Side-chain changes in a minibinder for an elasmobranch fatty-acid binding protein

The target is a protein with a cytosolic fatty-acid binding domain, from Elasmobranchii (sharks and rays): MVSVYQLSKMNFTGKYTFECDENYEQFMKALGVPDDAIERGKTLKFDTEIVQNGNEFTWSQIYPCHTTTNTFIVGQESEIETLNCDKVKVTVNQDGGKLLMNFPKYIHTATIEGGKLVENSVCDGITLKRFHKKTV

The starting design is a helical minibinder of 93 residues: MSVEELFRLAEEALPFLEEMAKAGKVDPEKSKKVLELLAKDDNVFLELLSIIKERGGELAKKAHQVLKQVVKEAYESGDRSSSVSWMYWEFQQ

Co-folded model of the target and the binder:
């Protein structure tokens, strides 16, 4: 009973704009990203739009002329389109009020904290934390 | 840079990829032109990916693979510009 209620109470639906991050450069270095690529990636801005219906999510990252949209169901393997338009299989799980994703090189979580979308990516003990304010 | 300008630059790059895809090989002069267009703005690369995806079909799949190869060959031959370095790393993901 508790898990269904907690998932329903966790409401990600909304539009979000990037606000700030912590440890971006350190995290990218831990992943092995070249310095030149790290600097270029800092300037690439995007918004996030999420539509949640129970345990089904439609999650979009919106760039000026490119949008990556993925639909997934918590607990089920989904095919996710990456920014470079390749496809990877991933299972998004939940842990309390958090969405959890295990990628080959890092662990990613997403939650709503104080009305903001908060994302953490962890590689080799380095946590990239990103805050996105809700705009709608 | 405006969305219209990004689209124009990406549209200018696409025929070179398609020509190389039809030929079955990467061409240094066409590769150079593609990379010059992509270097103008990070979002030109993303718009080009969108255009290729929208086209669909076998030629578009080959054009996507040609783009990966163009970036890979530039990086491996010593191009360490921020645009090539970033695109190369993106394709490794």
């Amino acid at each position: 009973m508790v898990s269904v209620y907690q998932l329903s109470k966790m409401n990600f639906t909304g539009k979000y704009t990037f606000e700030c991050d912590e440890n971006y450069e350190q995290f990218m270095k831990a992943l092995g990203v070249p310095d030149d690529a790290i600097e270029r990636g800092k300037t690439l801005k995007f918004d996030t739009e999420i539509v949640q219906n129970g345990n089904e999510f439609t999650w979009s990252q919106i760039y000026p002329c490119h949008t990556t949209t993925n639909t997934f169901i918590v607990g089920q393997e989904s095919e996710i389109e990456t920014l470079n338009c390749d496809k990877v299989k991933v299972t998004v799980n939940q842990d309390g009020g958090k969405l959890l994703m295990n990628f080959p090189k890092y662990i990613h979580t997403a939650t709503i904290e104080g009305g903001k979308l908060v994302e953490n990516s962890v590689c080799d003990g380095i946590t990239l934390k990103r805050f996105h304010k809700k705009t709608v | 840079m405006s969305v219209e300008e990004l689209f124009r630059l990406a549209e200018e790059a696409l025929p070179f990829l398609e020509e190389m895809a039809k030929a079955g090989k990467v061409d240094p002069e066409k590769s150079k032109k593609v990379l010059e267009l992509l270097a103008k703005d990070d979002n030109v690369f993303l718009e080009l990916l969108s255009i290729i995806k929208e086209r669909g079909g076998e030629l578009a799949k080959k054009a996507h693979q040609v783009l990966k190869q163009v970036v890979k060959e530039a990086y491996e031959s010593g191009d360490r510009s921020s645009s090539v370095s970033w695109m190369y790393w993106e394709f490794q993901q």

The site on the target includes a loop at G32, V33 and P34, a helix carrying D36, A37, R40, G41 and T43, and L44 just beyond it. It continues across Y63 to T67 and a stretch from E81 to D86.

All structures and binding outcomes here are computed, not measured. Each variant is made from the best design so far, called the incumbent, and compared with it.

The first variant changes E to I at position 90, in the binder's fifth helix. The starting design cannot be placed reliably on the target, so the glutamate's contacts are unknown. Does this enhance predicted affinity, reduce it or leave it alone? It leaves it about the same. The variant has no reliable placement either, and is set aside.

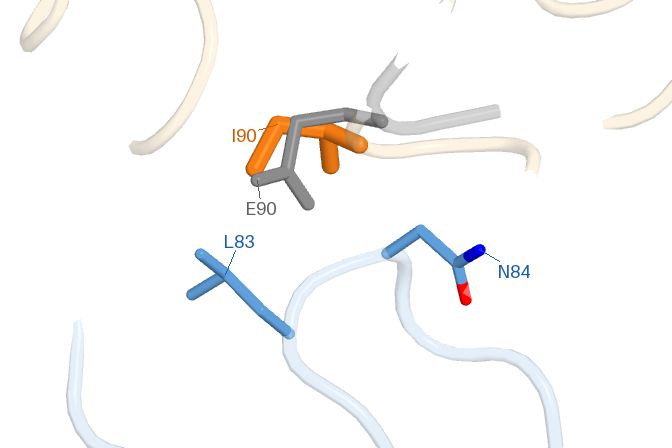
E to I at position 90, with the old side chain in gray, the new one in orange, and target L83 and N84 in blue. Here and below, any dashes link polar atoms that lie close in one sampled model; the text counts only contacts that most of the models share.

Take A to E at position 39, in the second helix, with K to Y at position 53, in the third. Neither old residue has known contacts. Does predicted binding go up, go down or stay flat? Down. With no trustworthy complex and two changes at once, the cause stays open.

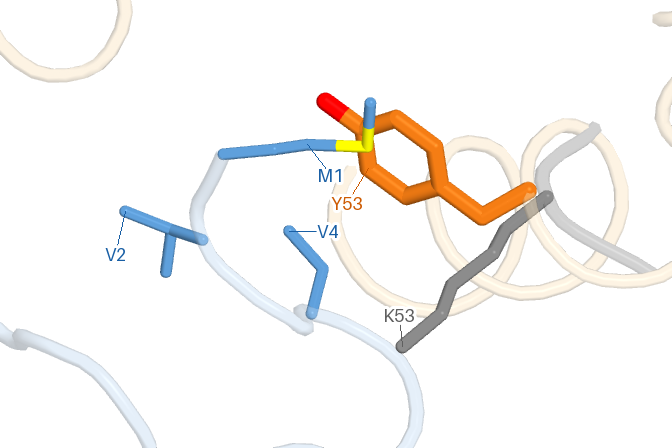
K to Y at position 53, with the old binder laid onto the new pose, beside target M1, V2 and V4.

Another pair is E to D at position 47, in the third helix, and S to D at position 83, in the fifth, again with no established partners. Is this a stronger binder in the model? No, it is weaker. Its placement is uncertain, so contacts cannot explain the loss.

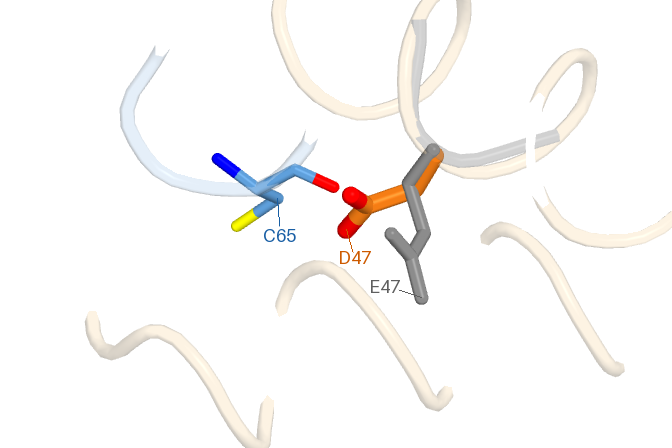
E to D at position 47, with target C65.

How would you categorise H to K at position 64, a fourth-helix residue whose contacts are also undetermined? It is predicted to be affinity-neutral. The flexible, positive side chain does not settle the binder on the target, and histidine stays.

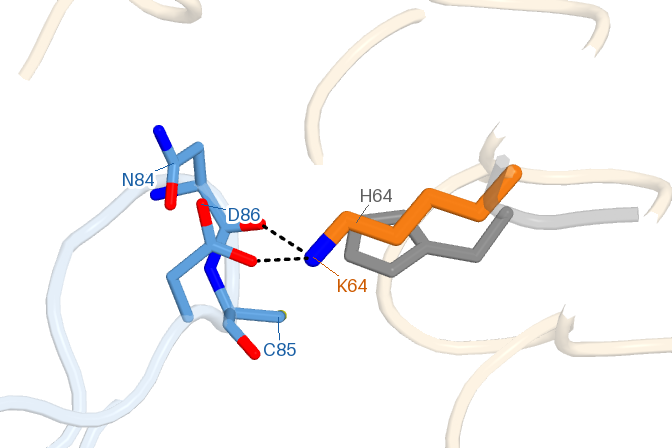
H to K at position 64, with target N84, C85 and D86.

W to H at position 89 puts a smaller, more polar ring in the fifth helix, where the tryptophan has no defined partners. Up, down or flat? Flat, by prediction. The binding geometry is unresolved, and the start remains the incumbent.

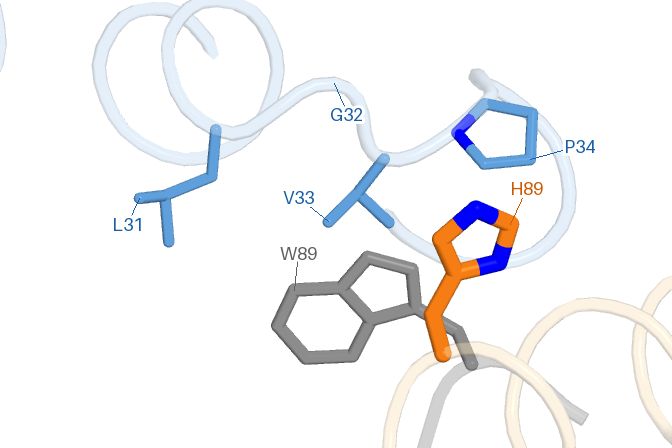
W to H at position 89, with target L31 through P34.

D to P at position 42 replaces an aspartate of unknown contacts near the beginning of the third helix. Is the variant expected to bind more strongly? Yes, far more strongly, and it becomes the incumbent. The complex is now well defined, with P42 against target R40 and L44. Proline suits the first turn of a helix, so it probably steadies the backbone while offering L44 a nonpolar surface.

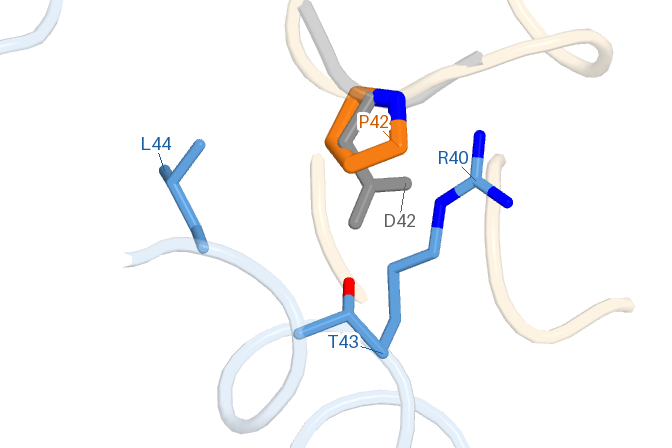
D to P at position 42, with target R40, T43 and L44.

Consider W to Q at position 86, where the fifth-helix tryptophan rests on target A37, R40 and L44. Is the change affinity-enhancing, reducing or neutral? Strongly reducing, in the prediction. The binder loses its reliable placement, which suggests that a polar amide cannot replace the broad ring covering the target's helix.

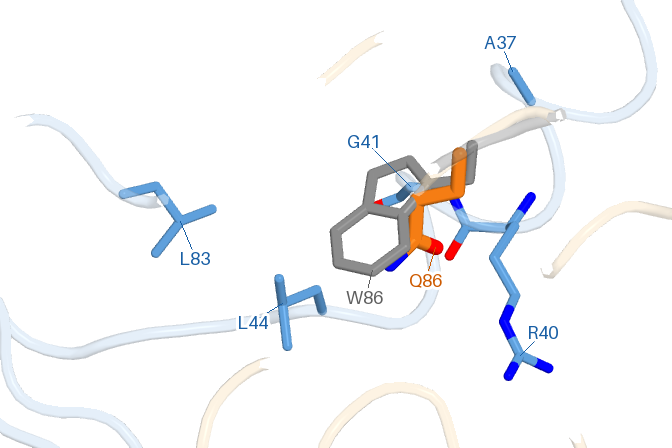
W to Q at position 86, with the variant laid onto the earlier design's pose, beside target A37, R40, G41 and L44.

Now combine L to D at position 46 with W to T at position 86. The third-helix leucine sits among target L44, Y63, H66 and L83, and the tryptophan meets target A37, R40 and L44. Which way does predicted binding move? Far down, with no dependable complex. Lost hydrophobic packing is the likely cause, though this variant cannot divide the blame.

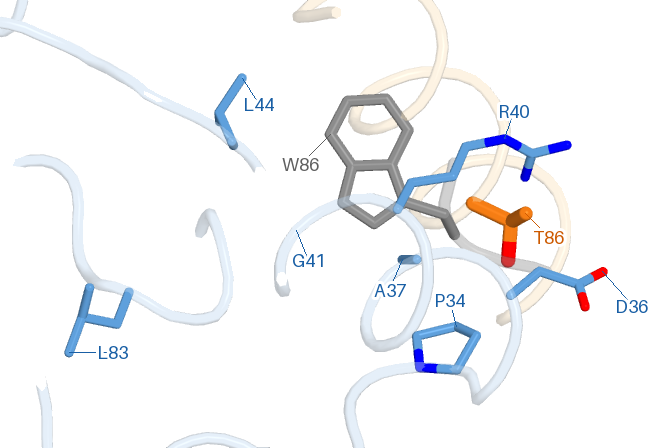
W to T at position 86, with target residues including A37, R40, G41 and L44.

Suppose P to D at position 42 comes with S to A at position 85. The proline touches target R40 and L44, and the fifth-helix serine touches target D36 and A37. Is this a stronger binder? No, it is predicted to be weaker. D42 forms a salt bridge with target R40 but leaves L44, and A85 only grazes the serine's partners. Target R40 also gains a hydrogen bond from binder S82 and loses one to the backbone of binder L38. Given the earlier single change at 42, losing proline probably costs more than the salt bridge repays.

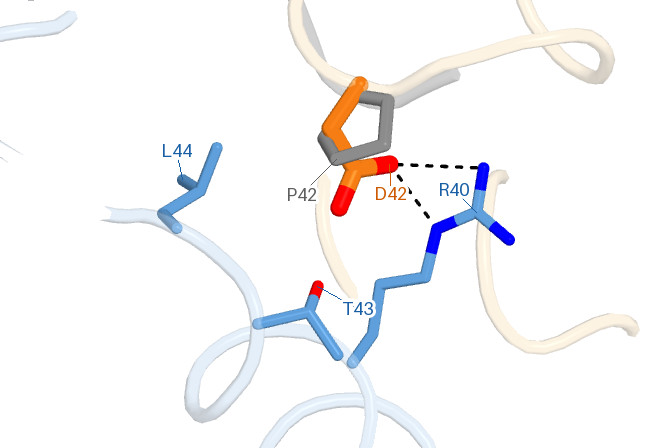
P to D at position 42, with target R40, T43 and L44.

Which category fits L to E at position 46, where leucine contacts target L44, Y63, H66 and L83? Affinity-reducing, by a large predicted margin. E46 still reaches all but H66. Binder E47 gains a hydrogen bond to that histidine and P42 picks up target T43, while binder S82 leaves target D36. The likely penalty is burying a charge among largely nonpolar neighbours.

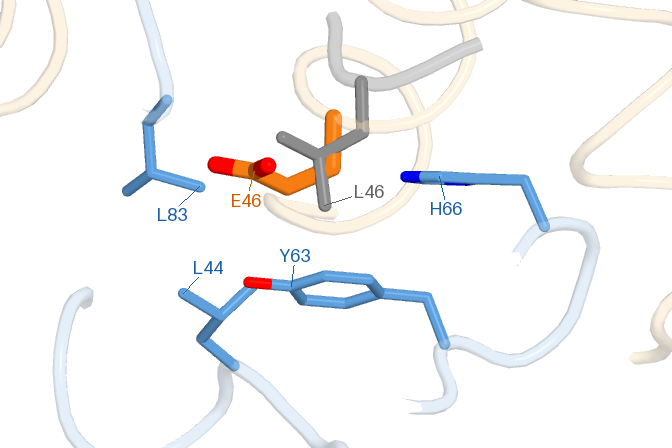
L to E at position 46, with target L44, Y63, H66 and L83.

The next variant joins E to R at position 47 with W to F at position 89. The glutamate lies against target C65, and the tryptophan along target L31, G32 and V33. Is modelled binding up, down or flat? Far up, and both changes pass into a new incumbent. R47 stays on C65, binder F7 joins it there, and F89 shifts to target P34. This pair alone cannot show which change matters.

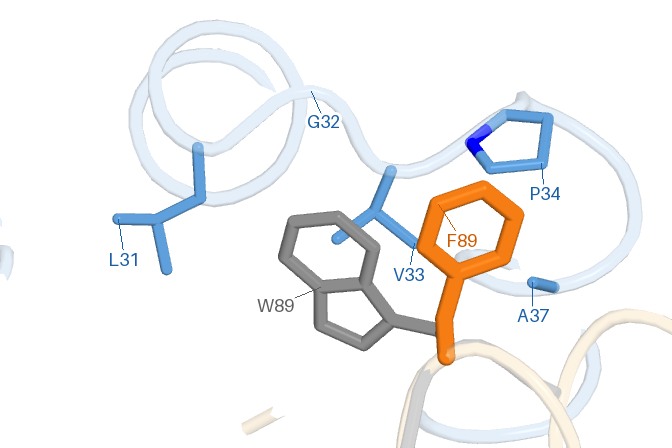
W to F at position 89, with target L31 through P34 and A37.

Does F to W at position 89, replacing the ring on target P34, make a stronger binder? No, it is expected to bind about as well, so F89 stays. Tryptophan returns to target L31, G32 and V33. Because the rings perform alike, the preceding gain appears to belong to position 47.

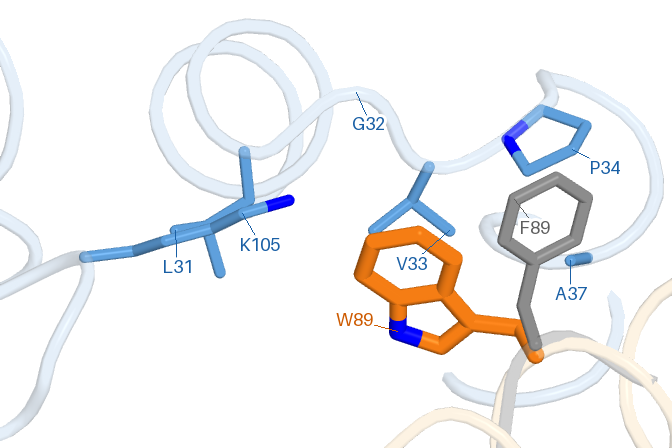
F to W at position 89, with target L31 through P34, A37 and K105.

V to E at position 3 alters a first-helix residue that leans on target C65. Enhancing, reducing or neutral? It reduces predicted affinity. E3 merely brushes target P64. Binder F7 leaves target C65, N43 leaves target P64, and S50 loses its hydrogen bond to target H66. In exchange, binder K53 hydrogen-bonds to the target's T67 backbone and S83 meets target R40. Valine seems to support a nonpolar cluster around C65 that a charge disrupts.

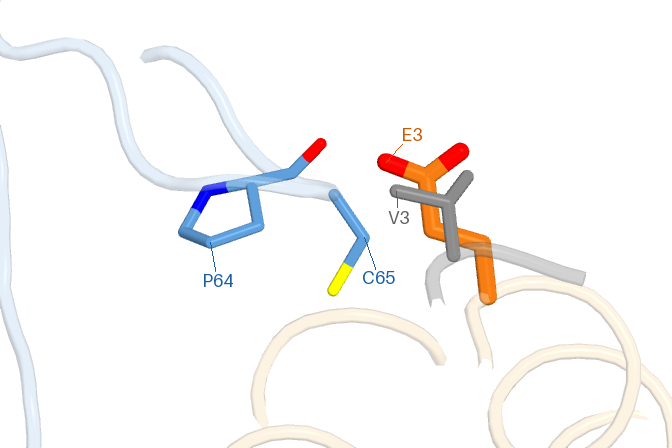
V to E at position 3, with target P64 and C65.

R to A at position 47 shortens another side chain touching target C65. Does computed binding rise, fall or hold? It rises, and this variant takes over as incumbent. A47 keeps the C65 contact, binder L49 gains target C85, and S83 gains target R40. Target H66 loses hydrogen bonds to binder S50 and the L46 backbone, but now packs against S50. Since alanine outranks arginine, the earlier gain probably came from removing glutamate more than from adding a positive charge.

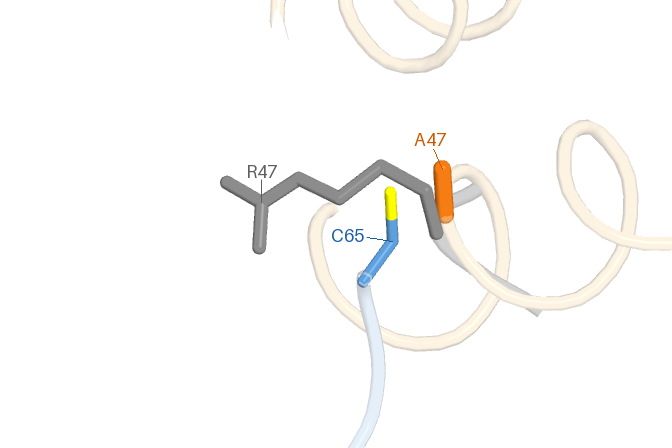
R to A at position 47, with target C65.

In this incumbent, F89 touches target V33 and P34. Does F to W at position 89 strengthen binding here? No, the prediction is about level, and phenylalanine is retained. W89 covers target L31, G32 and V33, while binder S85 gains target A37 and L49 loses target C85. The loop apparently accepts either ring.

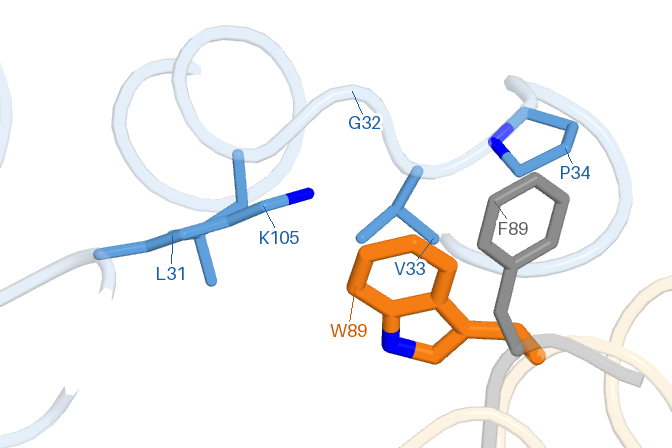
F to W at position 89, with target L31 through P34 and K105.

L to I at position 46 substitutes an isomer for the leucine among target L44, Y63, H66 and L83. How would you classify its effect? Sharply affinity-reducing, in the model. I46 keeps those partners and adds target C65. Binder S50 regains its hydrogen bond to target H66 and S85 meets target A37, but L49 and S83 lose target C85 and R40 respectively. These contacts do not readily explain so large a drop. Isoleucine branches nearer the backbone, which may suit the helix or the pocket less well.

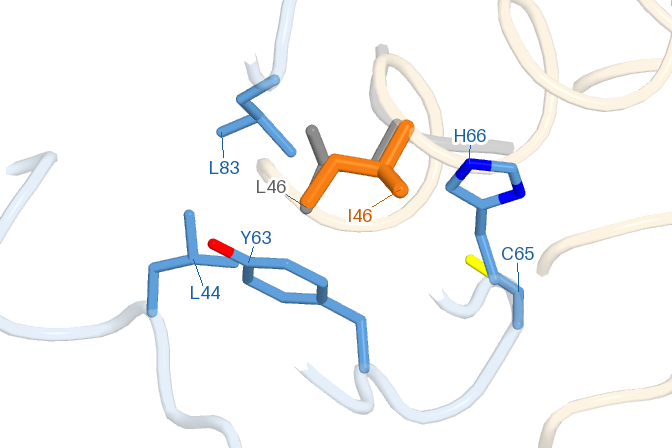
L to I at position 46, with target L44, Y63, C65, H66 and L83.

Try K to L at position 30 with N to E at position 43. The second-helix lysine has no lasting contact with the target, and the third-helix asparagine touches target P64. Up, down or flat? Predicted binding is flat, and neither change is kept. L30 also finds no regular partner, while E43 holds P64 and adds target L44, apparently to little effect.

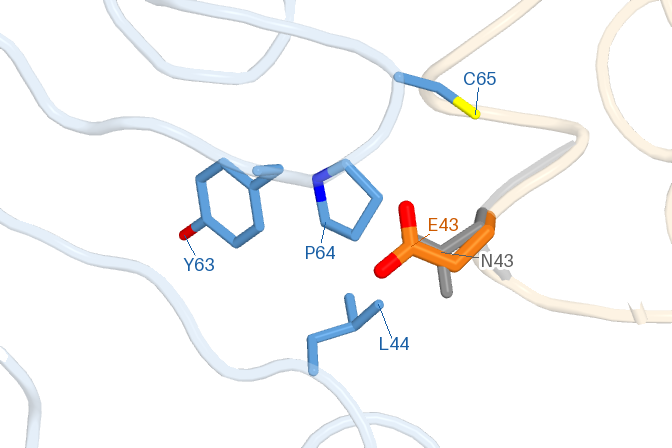
N to E at position 43, with target L44, Y63, P64 and C65.

S to A at position 83 removes the hydroxyl from a residue lying against target R40. Is the result a stronger binder? No, it is modelled to bind about equally, and serine stays. Alanine makes the same contact, suggesting that the hydroxyl contributes little.

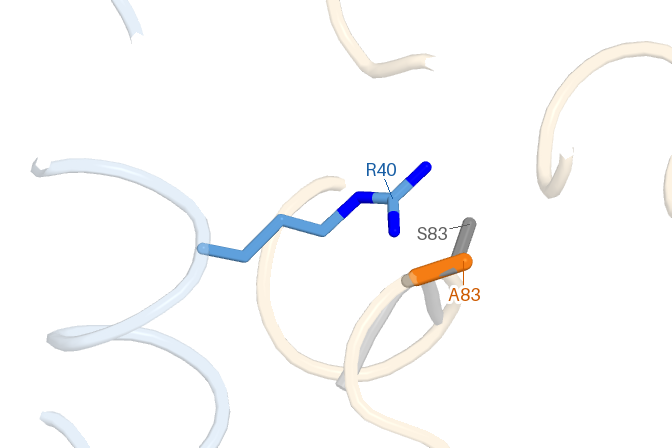
S to A at position 83, with target R40.

S to D at position 82 changes a fifth-helix residue touching target D36 and R40. Is affinity enhanced, reduced or unchanged? About unchanged, by prediction, so the incumbent stands. D82 keeps both contacts and adds a salt bridge to R40, whose benefit may be offset by repulsion from target D36.

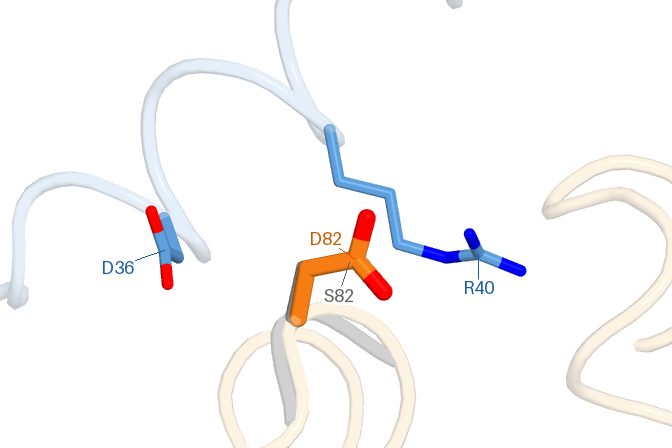
S to D at position 82, with target D36 and R40.

The best design overall carries D to P at position 42, E to A at position 47 and W to F at position 89. It has a confidently modelled interface and is predicted to bind far better than the start: MSVEELFRLAEEALPFLEEMAKAGKVDPEKSKKVLELLAKDPNVFLALLSIIKERGGELAKKAHQVLKQVVKEAYESGDRSSSVSWMYFEFQQ

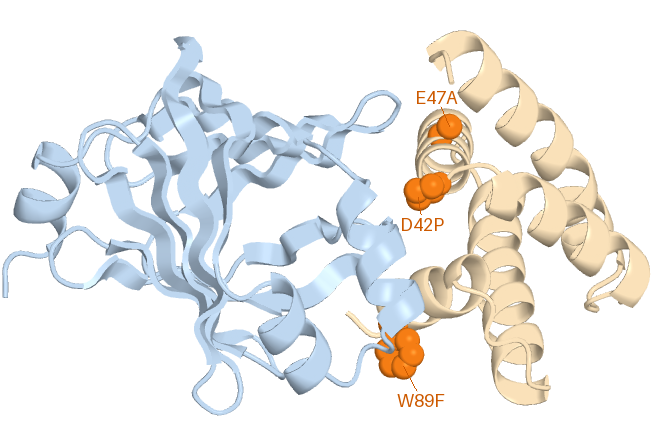
The final complex, with the target in pale blue, the binder in pale orange and the side chains that differ from the start as orange spheres.

The predictions favor a binder anchored by nonpolar side chains on its third and fifth helices. Position 46 wants leucine among target L44, Y63, H66 and L83, and position 86 wants tryptophan across target A37, R40, G41 and L44. Proline is preferred at 42, beside target R40 and L44. Around target C65, the favored residues are a small alanine at 47 and valine at 3, accompanied by binder L6 and F7. Either phenylalanine or tryptophan serves at 89. The final model also has salt bridges from binder K53 and K68 to target E81 and D86 respectively, though no variant isolates their worth.

The predictions argue against acidic residues at binder positions 3, 42, 46 and 47, a smaller polar residue at 86, and even isoleucine at 46. On this target, they favor keeping well-fitted nonpolar contacts over adding a salt bridge to R40.